The target is arsenate reductase.

Target sequence: MITIYHNPRCSKSRETLALIETLNTTGAPVNVVEYLKTPPTVEELETLHHQLGRPMRDMLRDGEEPYKTLDLGRAELTDAEAYAAIAAHPILLQRPIVVYRGKAAIGRPPEAVRALFE

Starting minibinder: SEEARLDEEYDEIEREFMRLEAENKGNPEVMELFRRFDEKENPLILPWARNEPFDPEAYLELLRKKLAVQKEFLPQIRAAVRRGQ

All structures and binding outcomes here are predicted by computation, and none has been measured.

The first mutant carries R15E in helix 1, where Arg15 lies against target Gly63 and pairs with Glu64, close to the like-charged Arg61. It ties with the starting design by the score and is not kept. Glu15 forms salt bridges with target Arg61 and Arg95 but lies near Glu64, so it probably trades one repulsion for another.

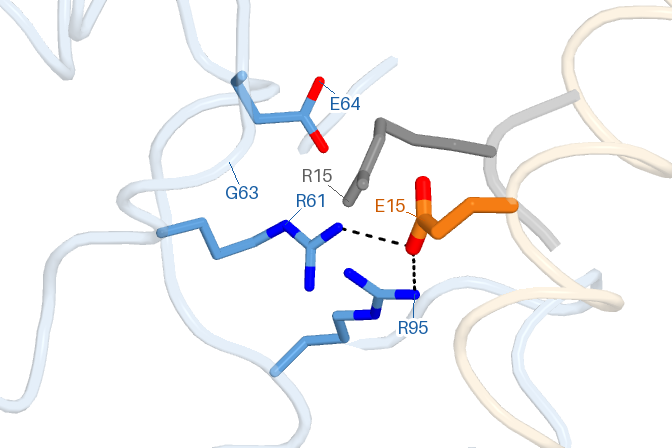
R15E, with the old side chain in gray, the new in orange, and target Arg61, Gly63, Glu64 and Arg95 in blue. Here and below, any dashes link polar atoms that lie close in one sampled model; the description keeps to bonds found in a majority of the models.

R82A replaces a helix 3 arginine that has no lasting contact with the target. The mutant is superior by the score and becomes the best design so far. Ala82 does not engage the target either, so the contacts leave the gain unexplained.

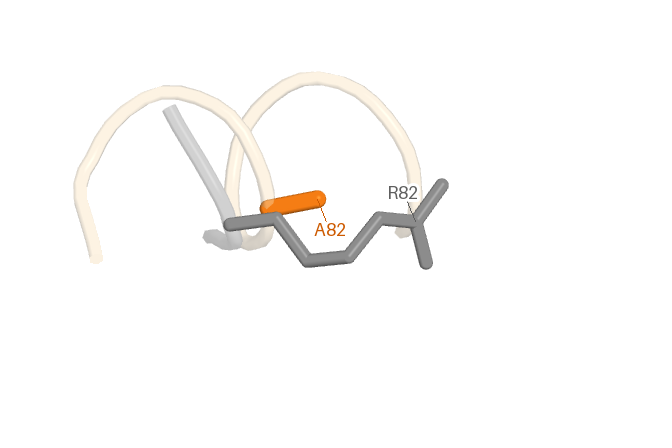
R82A, with no target residue near enough to draw.

E14S alters Glu14 of helix 1, which rests on target Cys10, hydrogen-bonds to the Ser11 backbone and pairs with Arg95. By the score, this mutant is far inferior. Ser14 keeps none of these contacts, and binder Glu21 stops packing against target Arg9. Serine probably lacks the reach and charge this site requires.

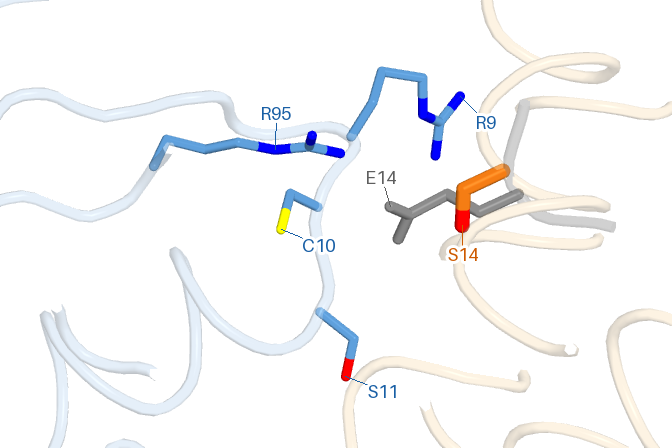
E14S with target Arg9, Cys10, Ser11 and Arg95.

In helix 3, K66Y replaces a lysine that hydrogen-bonds to target Ser11 and forms a salt bridge with Glu15. The mutant is inferior by the score. Tyr66 lies against both residues and hydrogen-bonds to Glu15, while binder Glu14 loses its bond to the target Ser11 backbone. A neutral ring apparently cannot replace the charge pair, despite new salt bridges from binder Asp11.

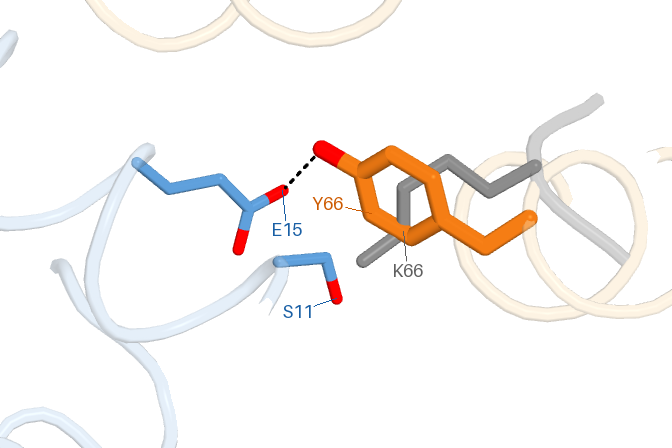
K66Y beside target Ser11 and Glu15.

E41K reverses the charge of a helix 2 glutamate paired with target Arg14. The result is far inferior by the score. The binder cannot be placed reliably on the target, so its new contacts are unknown. Repulsion between Lys41 and the target arginine is a plausible cause.

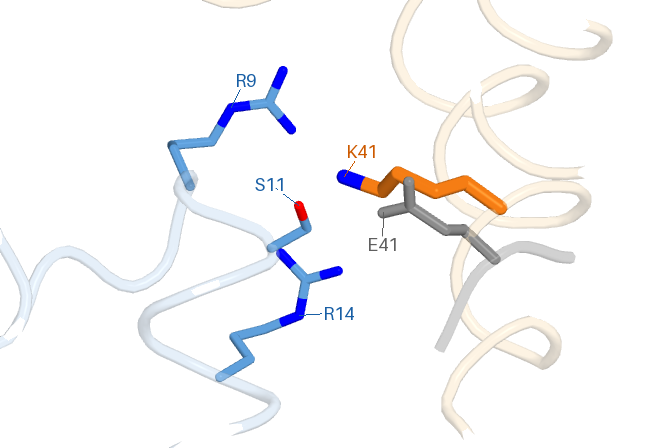
E41K with target Arg9, Ser11 and Arg14.

I45V removes one carbon from a helix 2 isoleucine that lies against target Arg14 and Glu15. This mutant is inferior by the score. Val45 only grazes Glu15, and although some contacts form elsewhere, binder Ala49 leaves target Ala18 and binder Lys66 loses its salt bridge. Isoleucine's nonpolar bulk may be needed to seat the helix.

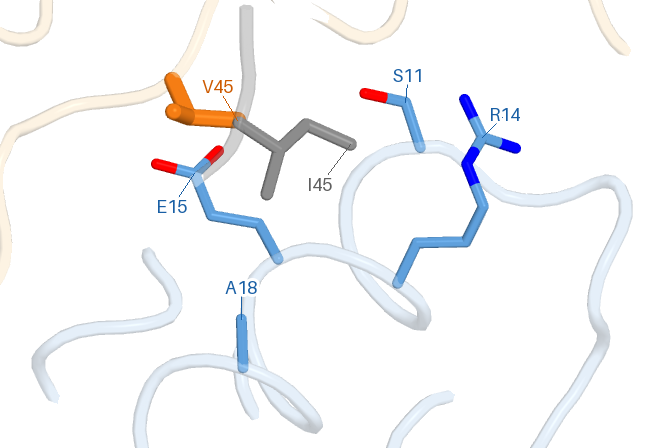
I45V with target Ser11, Arg14, Glu15 and Ala18.

Y10I replaces a helix 1 tyrosine resting on target Ser11. The mutant is superior by the score, and Y10I joins R82A in the best design so far. Ile10 makes only slight contact with Ser11, while binder Glu14 gains packing and a hydrogen bond there and gives up its salt bridge with target Arg95. Removing the ring may let the glutamate settle against the serine.

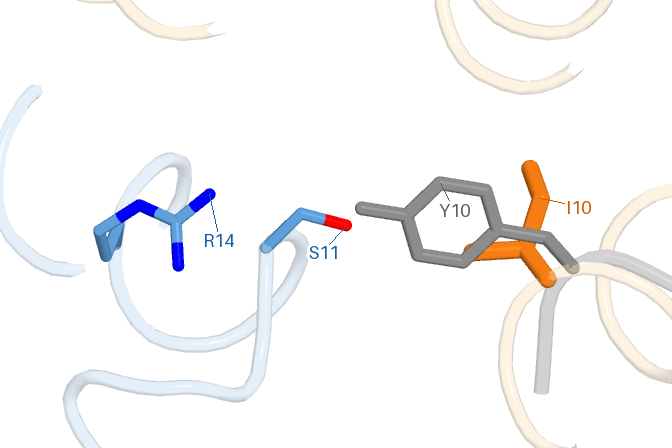
Y10I beside target Ser11 and Arg14.

D11E lengthens a helix 1 aspartate that now pairs with target Arg95 and Arg108. The mutant is level with the best design so far by the score and is set aside. Glu11 keeps both partners and also reaches target Arg61. The added attraction may be offset by the cost of ordering a more flexible side chain.

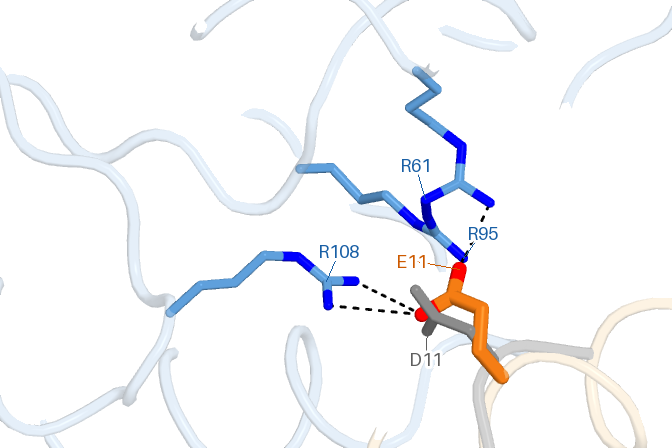
D11E with target Arg61, Arg95 and Arg108.

N51S shortens a helix 2 asparagine that hydrogen-bonds to target Arg114. The score is essentially unchanged, and Asn51 stays. Ser51 has no persistent target contact, while the backbone of binder Ala49 gains a hydrogen bond to target Thr22. The lost bond may matter little, or the new one may compensate.

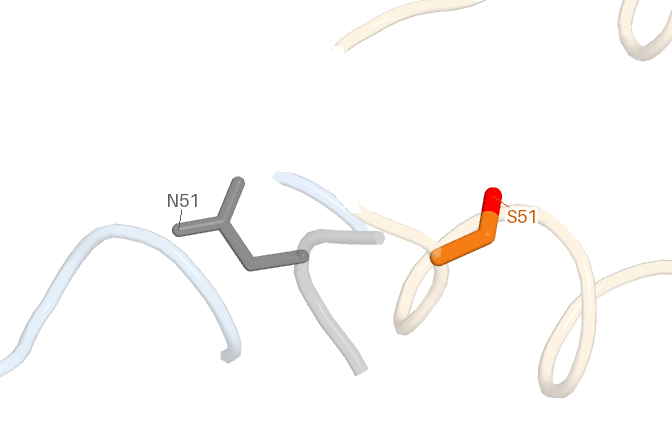
N51S, with the old binder superimposed on the new pose and no target residue near enough to draw.

L63A trims a helix 3 leucine that just brushes target Lys12. The mutant is comparable by the score and is not adopted. Ala63 makes no regular contact with the target, and binder Tyr59 gains packing against target Glu15. The leucine seems to add little to predicted binding.

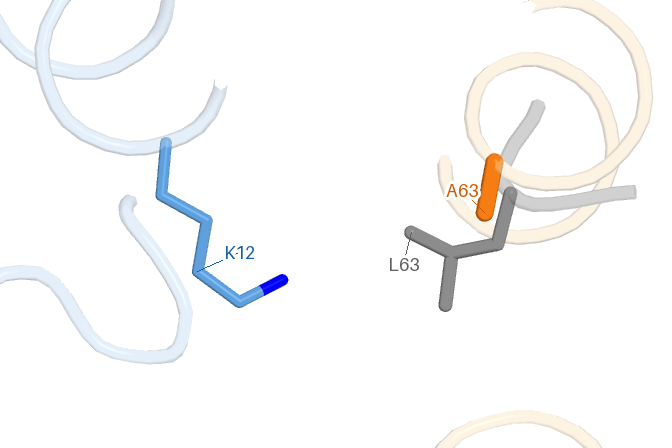
L63A near target Lys12.

F34E places an acid in helix 2, where Phe34 lightly touches target Arg9. By the score, the mutant is inferior. Glu34 forms no lasting pair with that arginine, and binder Met18 loses contact with target Leu36. A nonpolar residue at position 34 may support the surrounding packing in a way that a charged one cannot.

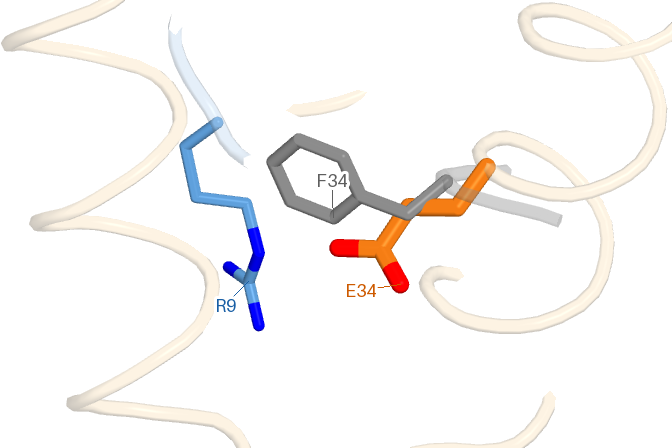
F34E near target Arg9.

F54L changes a loop phenylalanine that lies against target Glu111. The mutant ties by the score, so Phe54 is retained. Leu54 only skims Glu111, binder Tyr59 leaves target Pro110, and binder Ile45 reaches target Ala18. These small shifts may cancel out.

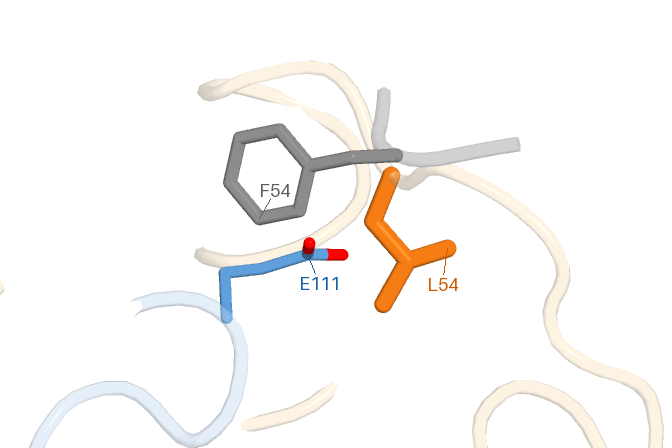
F54L beside target Glu111.

W48R replaces a helix 2 tryptophan that covers target Glu15, Leu19, Pro110 and Glu111. This mutant is inferior by the score. Arg48 forms a salt bridge with Glu15 but retains none of the packing, suggesting that broad contact from a ring is worth more here than a charge pair.

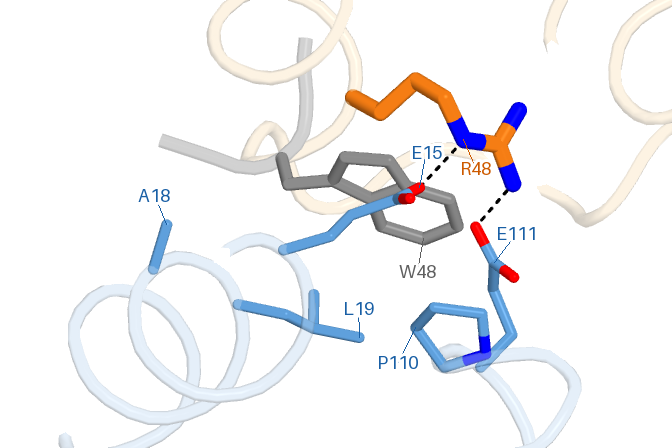
W48R with target Glu15, Ala18, Leu19, Pro110 and Glu111.

E52A changes a loop glutamate that has no persistent target contact in the best design so far. The mutant is superior by the score, and E52A is carried forward with Y10I and R82A. Ala52 also stays clear of the target, but binder Pro53 now meets target Leu19, and binder Phe54 meets target Leu19 and Leu23. The loop probably settles onto this hydrophobic patch, outweighing a lost salt bridge between binder Asp11 and target Arg95.

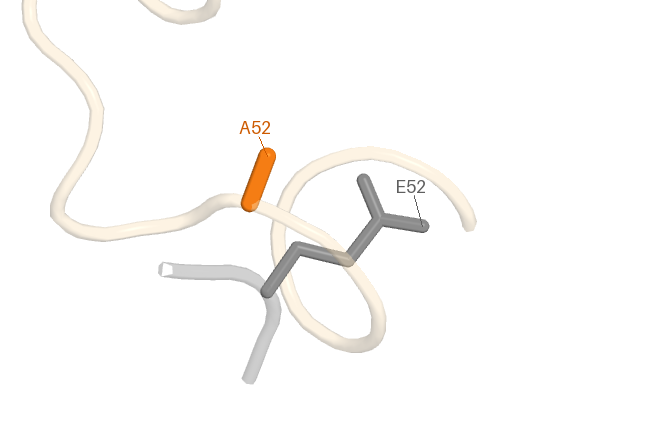
E52A, with no target residue close enough to show.

D7E extends a helix 1 aspartate paired with target Lys12. The mutant is about equal by the score and is not kept. Glu7 forms the same salt bridge, so charge appears to matter more than length here.

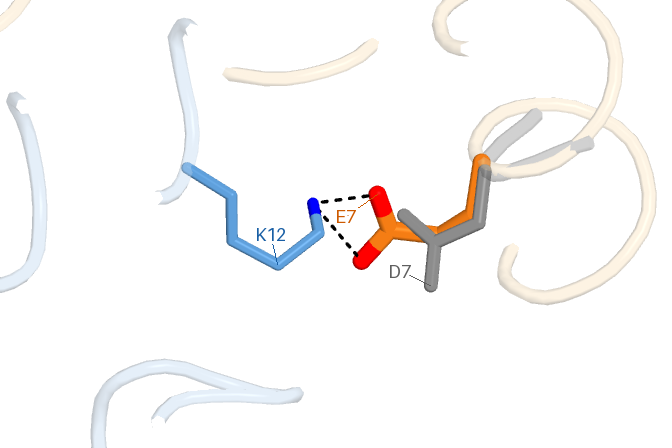
D7E beside target Lys12.

F34V puts valine in place of the helix 2 phenylalanine that grazes target Arg9. The score hardly moves, and Phe34 remains. Val34 touches Arg9 just as lightly. Together with F34E, this suggests that the position prefers a nonpolar side chain but does not need a ring.

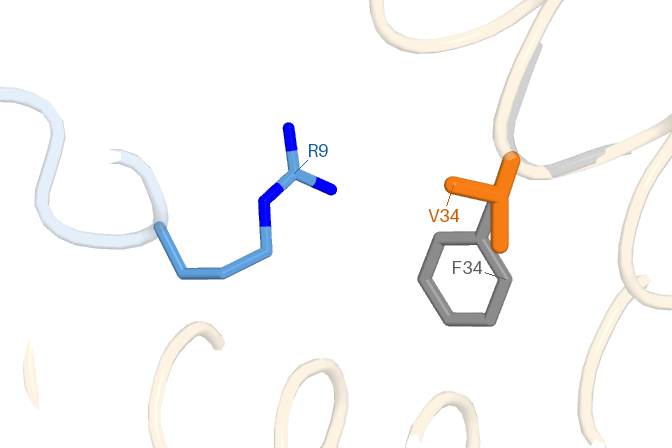
F34V near target Arg9.

I45E introduces a charge where binder Ile45 rests on target Arg14 and Glu15. The mutant is far inferior by the score. Glu45 merely brushes target Ala18, binder Asn42 loses its hydrogen bond to target Arg14, and binder Trp48 comes off target Glu15. As with valine, lost nonpolar packing is a likely cause, perhaps compounded here by repulsion from Glu15.

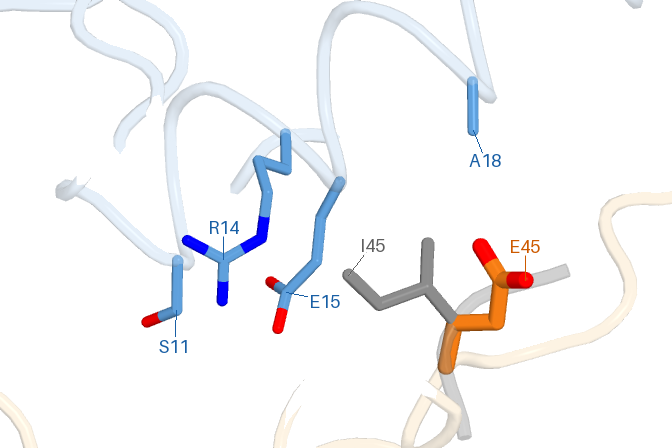
I45E with target Ser11, Arg14, Glu15 and Ala18.

The best design overall combines Y10I, E52A and R82A. It is far superior to the starting design by the score, and its interface is predicted with confidence.

Final sequence: SEEARLDEEIDEIEREFMRLEAENKGNPEVMELFRRFDEKENPLILPWARNAPFDPEAYLELLRKKLAVQKEFLPQIRAAVARGQ

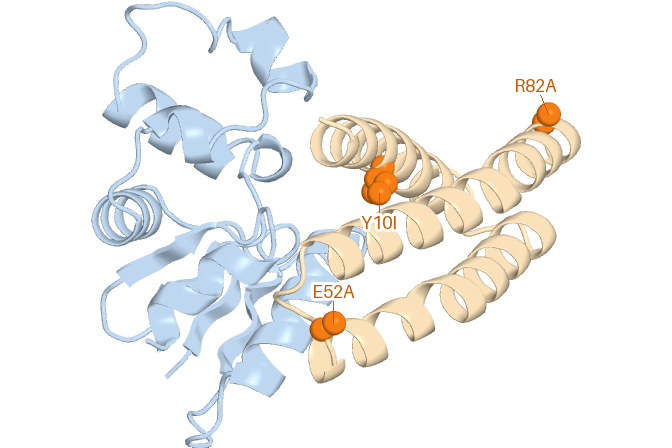
The final complex, with the target in pale blue, the binder in pale orange and the side chains changed from the start as orange spheres.

The predictions favor a binder that meets this target's basic residues with acids and packs closely along the helix running from target Ser11 to Leu23. The clearest preferences are for glutamate at binder position 14, against target Cys10 and Ser11, for an acid at 41, opposite target Arg14, and for isoleucine at 45, across target Arg14 and Glu15. Tryptophan at 48 and lysine at 66 are also favored, apparently for packing and charge pairing, respectively, at target Glu15. Either acid serves at binder positions 7 and 11, which face target Lys12 and Arg108.

Around this core, the predictions favor isoleucine over tyrosine at binder position 10, a nonpolar residue at 34, and alanine at 52, which seems to let the adjoining loop reach target Leu19 and Leu23. Alanine is also preferred at 82, for no reason evident at the interface. The substitutions tried at 15, 51, 54 and 63 make little difference. For predicted binding, the changes to avoid are shortening binder Glu14 or Ile45, reversing the charge at 41, placing an acid at 34 or 45, and exchanging the ring at 48 for a charge or the charge at 66 for a ring.